The target was the transcriptional regulator MraZ from Verrucomicrobiota.

Target sequence: MSSESTIFLGSSEPRLDAKRRIQISHSWRLAAGATQFALVKWQTDTSLPPCVLGMLPPLLNDLVGKMNARPFSDPQAENVRRSLSKDAAVVELDGTGRLTLPVNLMKVTGLEPRSKVVVVGMFDRFQIWNHDVYHQGVSVKDDEAYPEAIKLF

Starting minibinder sequence: SLKEVLVKEIIAVLEKIIERTEDPGEKEELADVLLTFEDVVEEGKLSVKFLKDFLDNIEDIAEDNPELKGDAKEFRKLVVALIKVVAPEENQ

Here is the predicted structure of the unmutated complex.
Amino acid sequence: MSSESTIFLGSSEPRLDAKRRIQISHSWRLAAGATQFALVKWQTDTSLPPCVLGMLPPLLNDLVGKMNARPFSDPQAENVRRSLSKDAAVVELDGTGRLTLPVNLMKVTGLEPRSKVVVVGMFDRFQIWNHDVYHQGVSVKDDEAYPEAIKLF
Amino acid sequence: SLKEVLVKEIIAVLEKIIERTEDPGEKEELADVLLTFEDVVEEGKLSVKFLKDFLDNIEDIAEDNPELKGDAKEFRKLVVALIKVVAPEENQ
Repeated sequence: MSSESTIFLGSSEPRLDAKRRIQISHSWRLAAGATQFALVKWQTDTSLPPCVLGMLPPLLNDLVGKMNARPFSDPQAENVRRSLSKDAAVVELDGTGRLTLPVNLMKVTGLEPRSKVVVVGMFDRFQIWNHDVYHQGVSVKDDEAYPEAIKLF
Repeated sequence: SLKEVLVKEIIAVLEKIIERTEDPGEKEELADVLLTFEDVVEEGKLSVKFLKDFLDNIEDIAEDNPELKGDAKEFRKLVVALIKVVAPEENQ
């Protein structure tokens, strides 16, 4: 129910504090209707470092279901399962909407305490990026993608 | 009631902190926290746990802003007072 209607729109550049916490916006918390988020390491472009992918737990279940449909003997699927599960977590927001990032997930995605990050809505999920990676790599590719996206309309 | 007076005073001090915060990102974060507090009050969901998180969040933002030190001390005083009002209600 809530995951099907959940829409994460827009972006922000909050600070990641000394205790590995970032503020999740009030509007996103209302849209989610939930206080738990699943976090995984996520990389679809190997020319960029991975980001943190955040979602409601039902969407993670859907992702896992797609991986479970592949044969056990598929080494690519096994490598993906291991890589995703290794640093994955379900985390609870505090009372004011702060999300605490696991230490291992921060290490593998290049997120540092006491630094700015970029949080980007992806409609049914969101991403958390190292600030420099986002502005020097990700946002450049977004600009290149827009002319192709117009062709879909 | 004392609870209502404290809530009103807390909102006023937080609005002053937001006004005096220069960094736009921090100002936006503070505004989000204010909205959260107002919703919790309106929904009747004040709790000691929430108020401790609330105090910690505002103090964490204020730590990087020396000019807000006085306002942060007043904010803390009011939130601690509200905790003292809320704590007996939770243990009833």

All structures and binding effects described here were computed, not measured.

The first round changed the binder's Phe50 to Leu in helix 3, where the ring had rested against the target's Gly95 and Thr96. The replacement came out behind in the prediction, so the starting sequence remained the working design. Leucine kept Gly95 but lost Thr96, suggesting that it covered too little of this target loop.

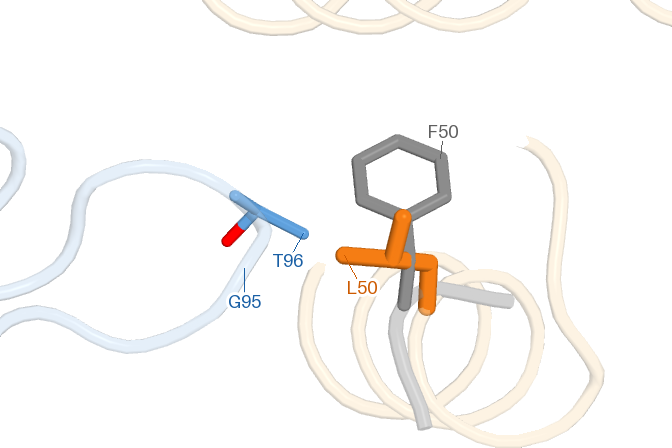
Phe50 to Leu beside the target's Gly95 and Thr96, with the old side chain gray, the new one orange and target residues blue. These views use one predicted model apiece and draw its polar contacts as dashes; the text follows the consensus of the predictions, so the two can differ.

Round two changed Asp56 to Tyr, also in helix 3. The aspartate had formed salt bridges with the target's Lys19, Arg21 and Arg98. In the prediction, tyrosine came out far behind. It lay against Lys19 and Arg21, while the binder's Asp53 lost its hydrogen bonds to the target. A neutral ring was probably a poor substitute for a carboxylate in this positive cluster.

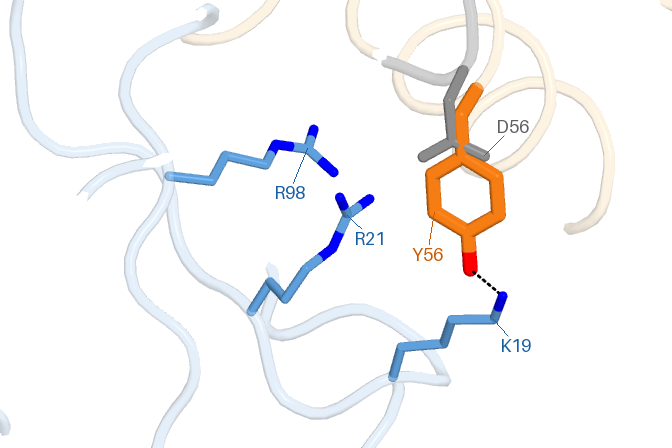
Asp56 to Tyr, with the target's Lys19, Arg21 and Arg98.

In helix 2, round three changed Asp32 to Leu, where the aspartate had sat against the target's Ser25 and His26. This design came out far behind in the prediction. Leucine only grazed those residues and the target's Gln23 and Arg29, and hydrogen bonds from the binder's Glu29 and Asn57 were lost. A branched hydrocarbon seemed ill suited to so polar a patch.

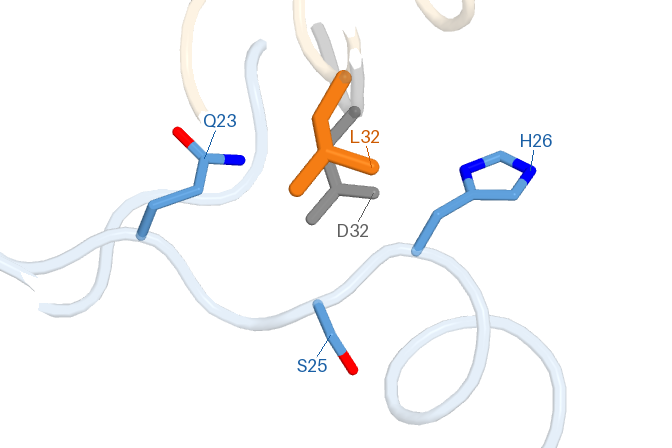
Asp32 to Leu, near the target's Gln23, Ser25 and His26.

Round four changed Lys49 to Arg, at a helix 3 position with no consistent target contact. The prediction put it level with the working design, and it was not kept. Arginine found no lasting partner either, which may explain the tie, although the binder's Asp60 and Asp64 gained salt bridges.

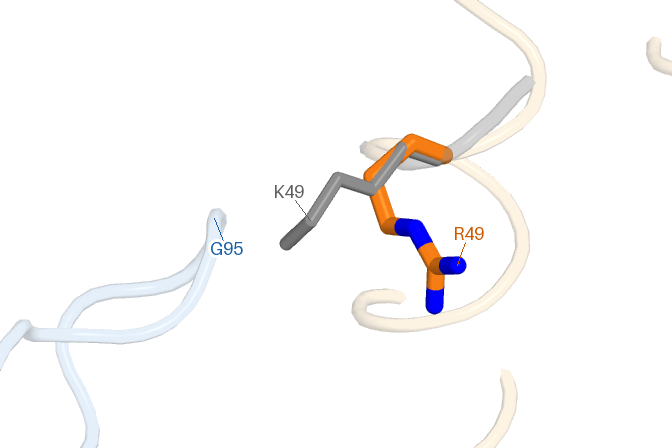
Lys49 to Arg, shown with the target's Gly95.

The replacement in round five was Phe54 to Thr, removing a helix 3 ring that had leaned on the target's Thr96. Threonine came out behind in the prediction. It scarcely reached Thr96, and the binder's Phe50 lost that contact too, so bulk at position 54 may have helped seat both rings.

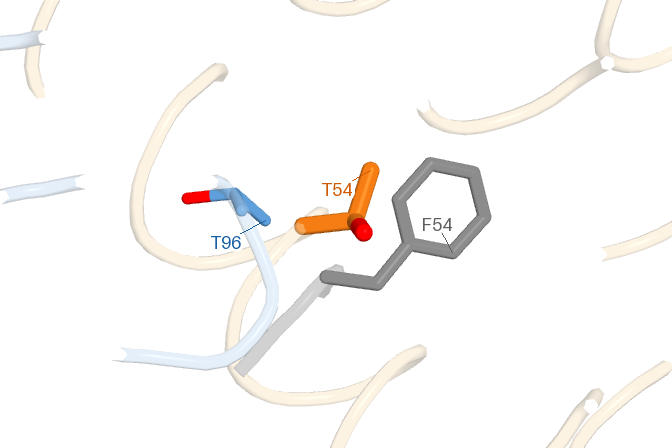
Phe54 to Thr, beside the target's Thr96.

Round six changed Glu26 to Met in helix 2, where glutamate had formed a salt bridge with the target's Arg15. The two designs came out even in the prediction, and glutamate stayed. Methionine rested against Arg15 while the binder's Asp60 took up a salt bridge to it, perhaps compensating for the one removed.

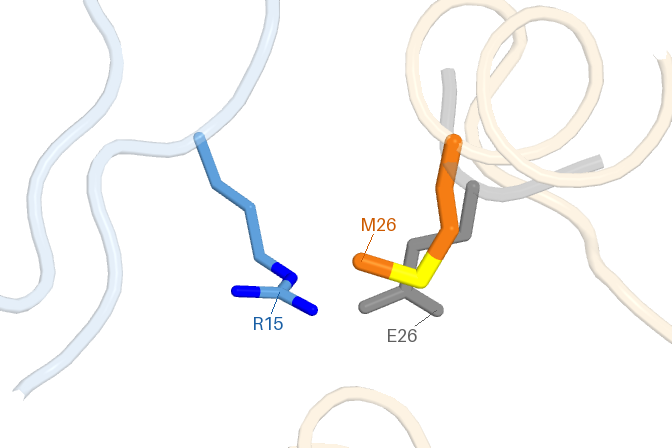
Glu26 to Met, with the target's Arg15.

Val33 in helix 2 had only brushed the target's Gln23 and Thr96, and round seven changed it to Tyr. The prediction placed the result far behind. Tyrosine made fuller contact with both, but the binder's Asp53 lost its hold on the target's Asp94, Gly95 and Arg98. The large ring may have wedged helix 3 away from them.

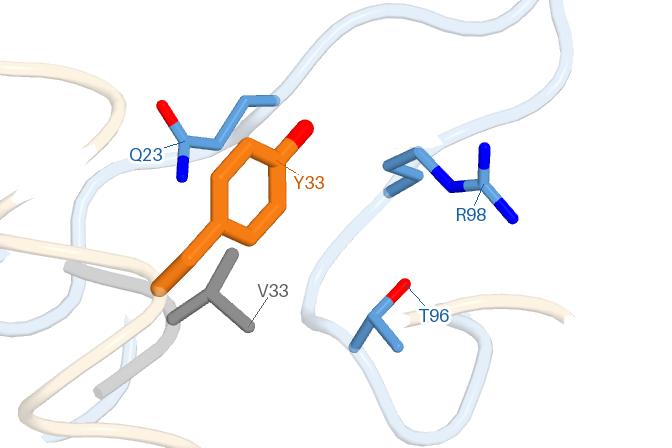
Val33 to Tyr, among the target's Gln23, Thr96 and Arg98.

Round eight changed Asn57 to Asp in helix 3. Asparagine had hydrogen-bonded to the target's Gln23 and Thr96 and lain against Arg98. Aspartate came out far behind in the prediction. It kept the Thr96 bond and gained a salt bridge with Arg98, but lost Gln23. The site probably needed an amide, which can donate hydrogen bonds as well as accept them.

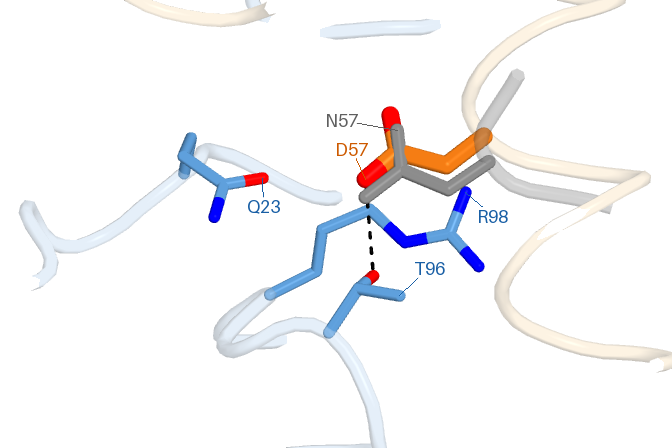
Asn57 to Asp, with the target's Gln23, Thr96 and Arg98.

Round nine returned to the binder ring that rested on the target's Thr96, changing Phe54 to Gly. In the prediction it came out behind the working design, still the starting sequence. As with threonine, position 54 hardly touched Thr96 and the binder's Phe50 lost it. Missing bulk was the likely shared cause, and glycine may also have loosened the helix.

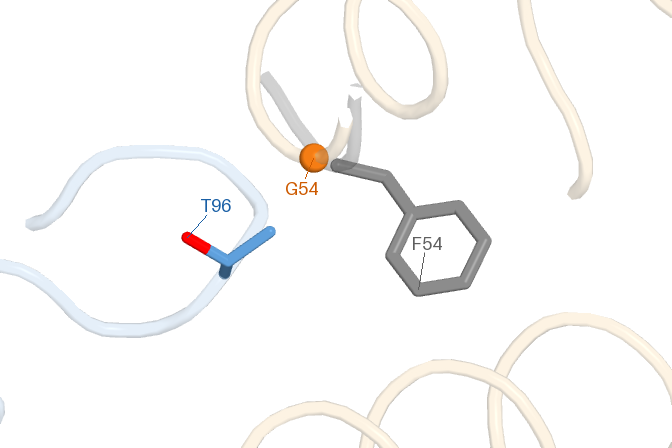
Phe54 to Gly, next to the target's Thr96.

In round ten, Asp32 to Asn altered the helix 2 residue lying against the target's Ser25 and His26. Asparagine came out ahead in the prediction and entered the working design. It kept both contacts and added a hydrogen bond to the His26 backbone. That fit apparently outweighed losses elsewhere: the binder's Glu29 and Asp64 gave up bonds to the target's Arg15, and Asn57 its bond to the target's Gln23.

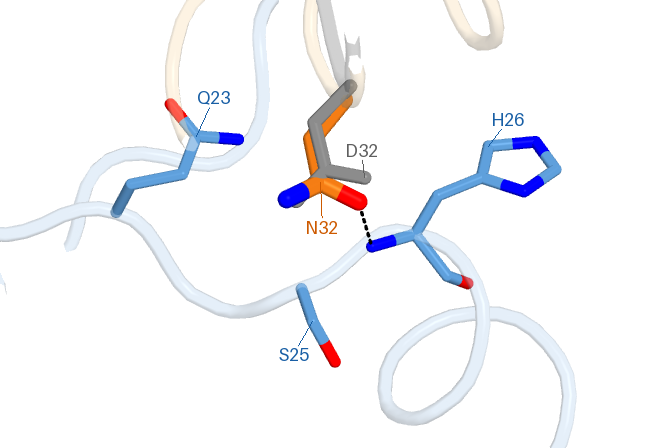
Asp32 to Asn, beside the target's Gln23, Ser25 and His26.

Round eleven changed Asp53 to Glu in helix 3. Aspartate had touched the target's Gly95 and similarly charged Asp94, hydrogen-bonding to the Gly95 backbone and, through its own backbone, to the target's Arg98. The replacement came out level in the prediction and was dropped. Glutamate preserved those bonds and the nearness of like charges, which probably left the balance little changed.

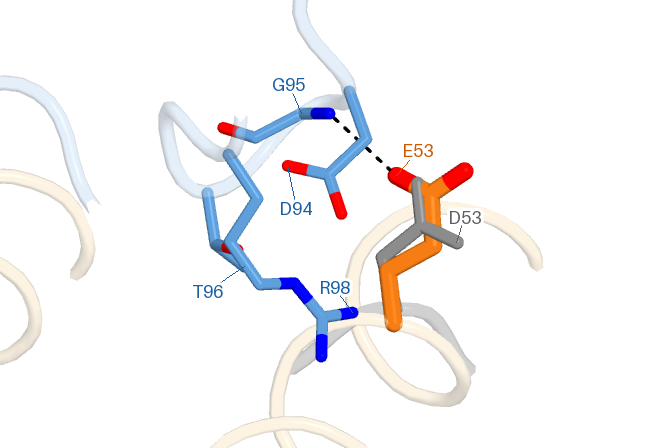
Asp53 to Glu, with the target's Asp94, Gly95, Thr96 and Arg98.

Glu29 to Gln followed in round twelve, at a helix 2 position then resting on the target's Gln23. Neither design came out ahead in the prediction, so glutamate stayed. Glutamine made the same contact, suggesting that the charge mattered little in this design.

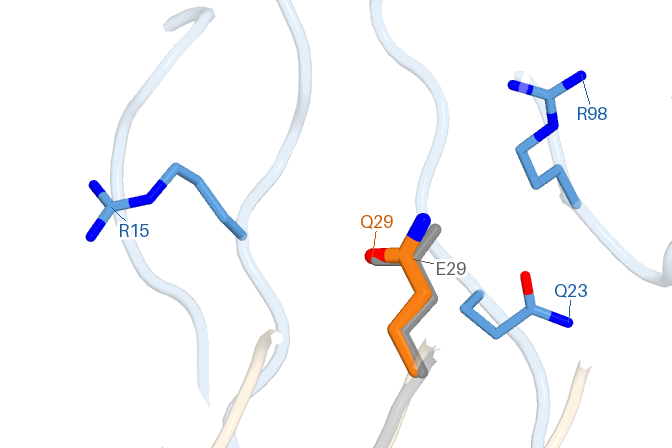
Glu29 to Gln, near the target's Arg15, Gln23 and Arg98.

Round thirteen changed Asn32 to Lys, replacing the amide that touched the target's Ser25 and bonded to its His26 backbone. Lysine came out far behind in the prediction. It lay against the target's Gln23 and Ser25 and lost His26 altogether. It was probably too long for the site, and its positive charge may have been unwelcome on an arginine-rich surface.

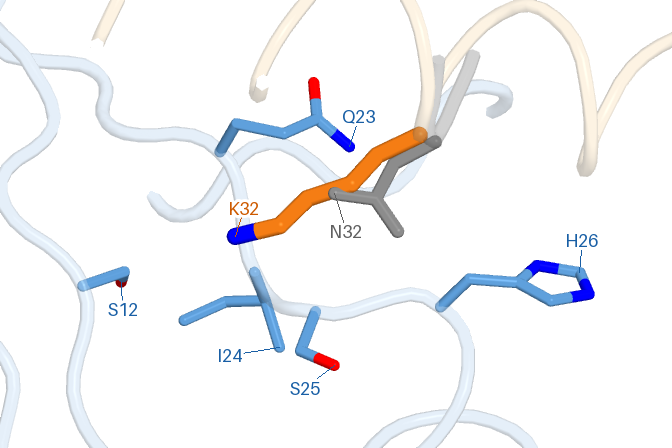
Asn32 to Lys, with the target's Ser12, Gln23, Ile24, Ser25 and His26.

In round fourteen the replacement was Glu26 to Asn, at a binder position that by then only skimmed the target's Arg15. The prediction put it ahead, and it joined Asn32 in the working design. Asparagine also made little contact, but the binder's Glu29 and Asp60 both gained salt bridges with Arg15. The benefit seemed indirect: a short neutral side chain may have left Arg15 freer to pair with them than glutamate or methionine had.

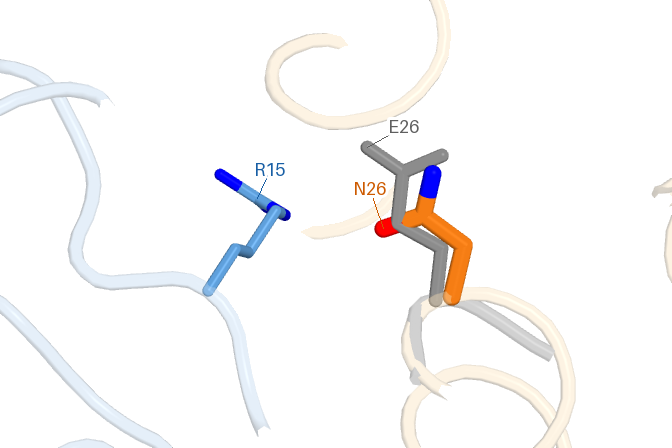
Glu26 to Asn, beside the target's Arg15.

Round fifteen changed Glu29 to Tyr, where glutamate now paired with the target's Arg15 as well as touching its Gln23. This came out far behind in the prediction. Tyrosine kept Gln23 but lost the salt bridge, and the binder's Asn57 lost a hydrogen bond to the target's Arg98. Since neutral glutamine had been tolerated earlier, the ring's bulk probably contributed alongside the lost charge.

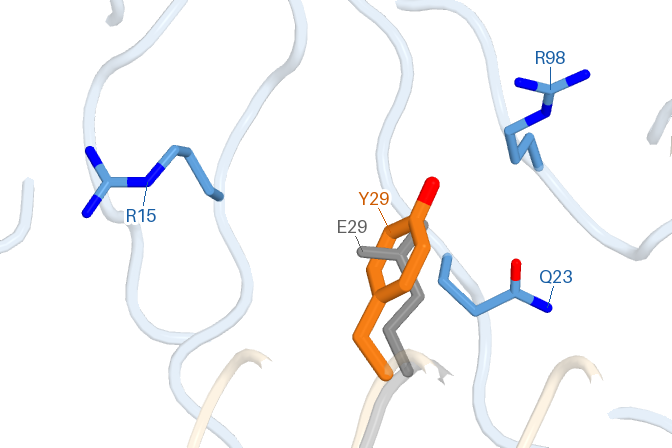
Glu29 to Tyr, among the target's Arg15, Gln23 and Arg98.

Round sixteen changed Asp53 to Asn, at the binder residue that sat near the target's acidic Asp94 and bonded to its Gly95 backbone and Arg98. In the prediction, asparagine came out behind. It kept the Arg98 bond and formed new ones to the target's Asp94 and Thr96, but lost Gly95. The backbone bond, which both aspartate and glutamate made, may have mattered more than relieving charge repulsion.

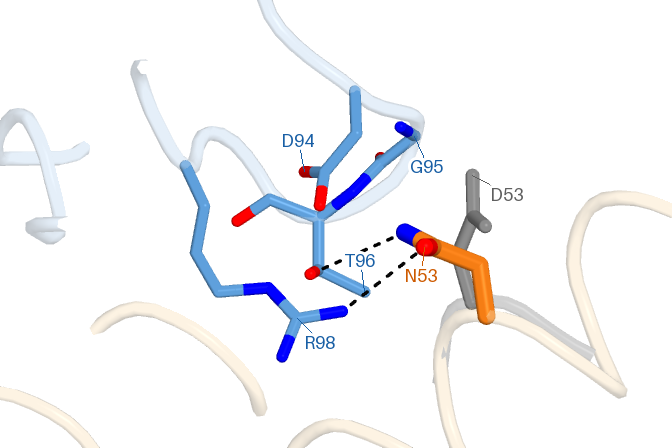
Asp53 to Asn, near the target's Asp94, Gly95, Thr96 and Arg98.

The best design carried Asp32 to Asn and Glu26 to Asn. It came out far ahead of the start in the prediction, with a confidently modelled interface.

Final sequence: SLKEVLVKEIIAVLEKIIERTEDPGNKEELANVLLTFEDVVEEGKLSVKFLKDFLDNIEDIAEDNPELKGDAKEFRKLVVALIKVVAPEENQ

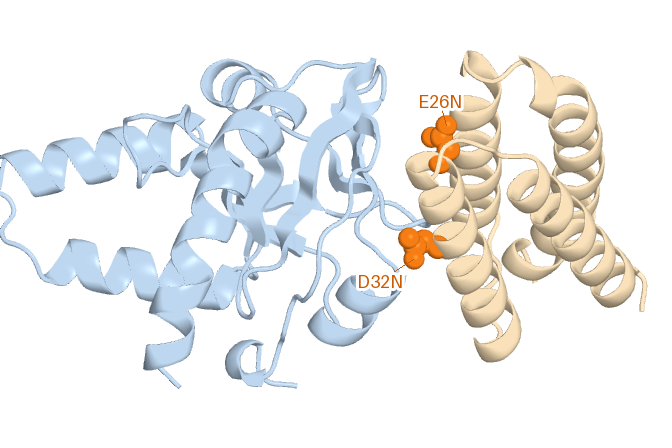
The final complex, with the target pale blue, the binder pale orange and the side chains changed from the start as orange spheres.

Overall, the predictions favored a binder offering acids to the target's basic residues and compact polar groups to its hydrogen-bonding sites. On helix 3, that meant Asp56 facing the target's Lys19, Arg21 and Arg98, an amide at 57, either acid at 53, and phenylalanines at 50 and 54 over the target's Gly95 and Thr96. On helix 2, they favored asparagine at 32 against the target's His26, a short neutral residue at 26, a small one such as valine at 33, and glutamate at 29 near the target's Arg15. The binder's Leu35, Thr36, Asp39, Asp60, Glu63 and Asp64 also made modelled contacts but were never varied. The predictions went against tyrosine at 29, 33 or 56, leucine or lysine at 32, smaller residues at 50 or 54, asparagine at 53 and aspartate at 57.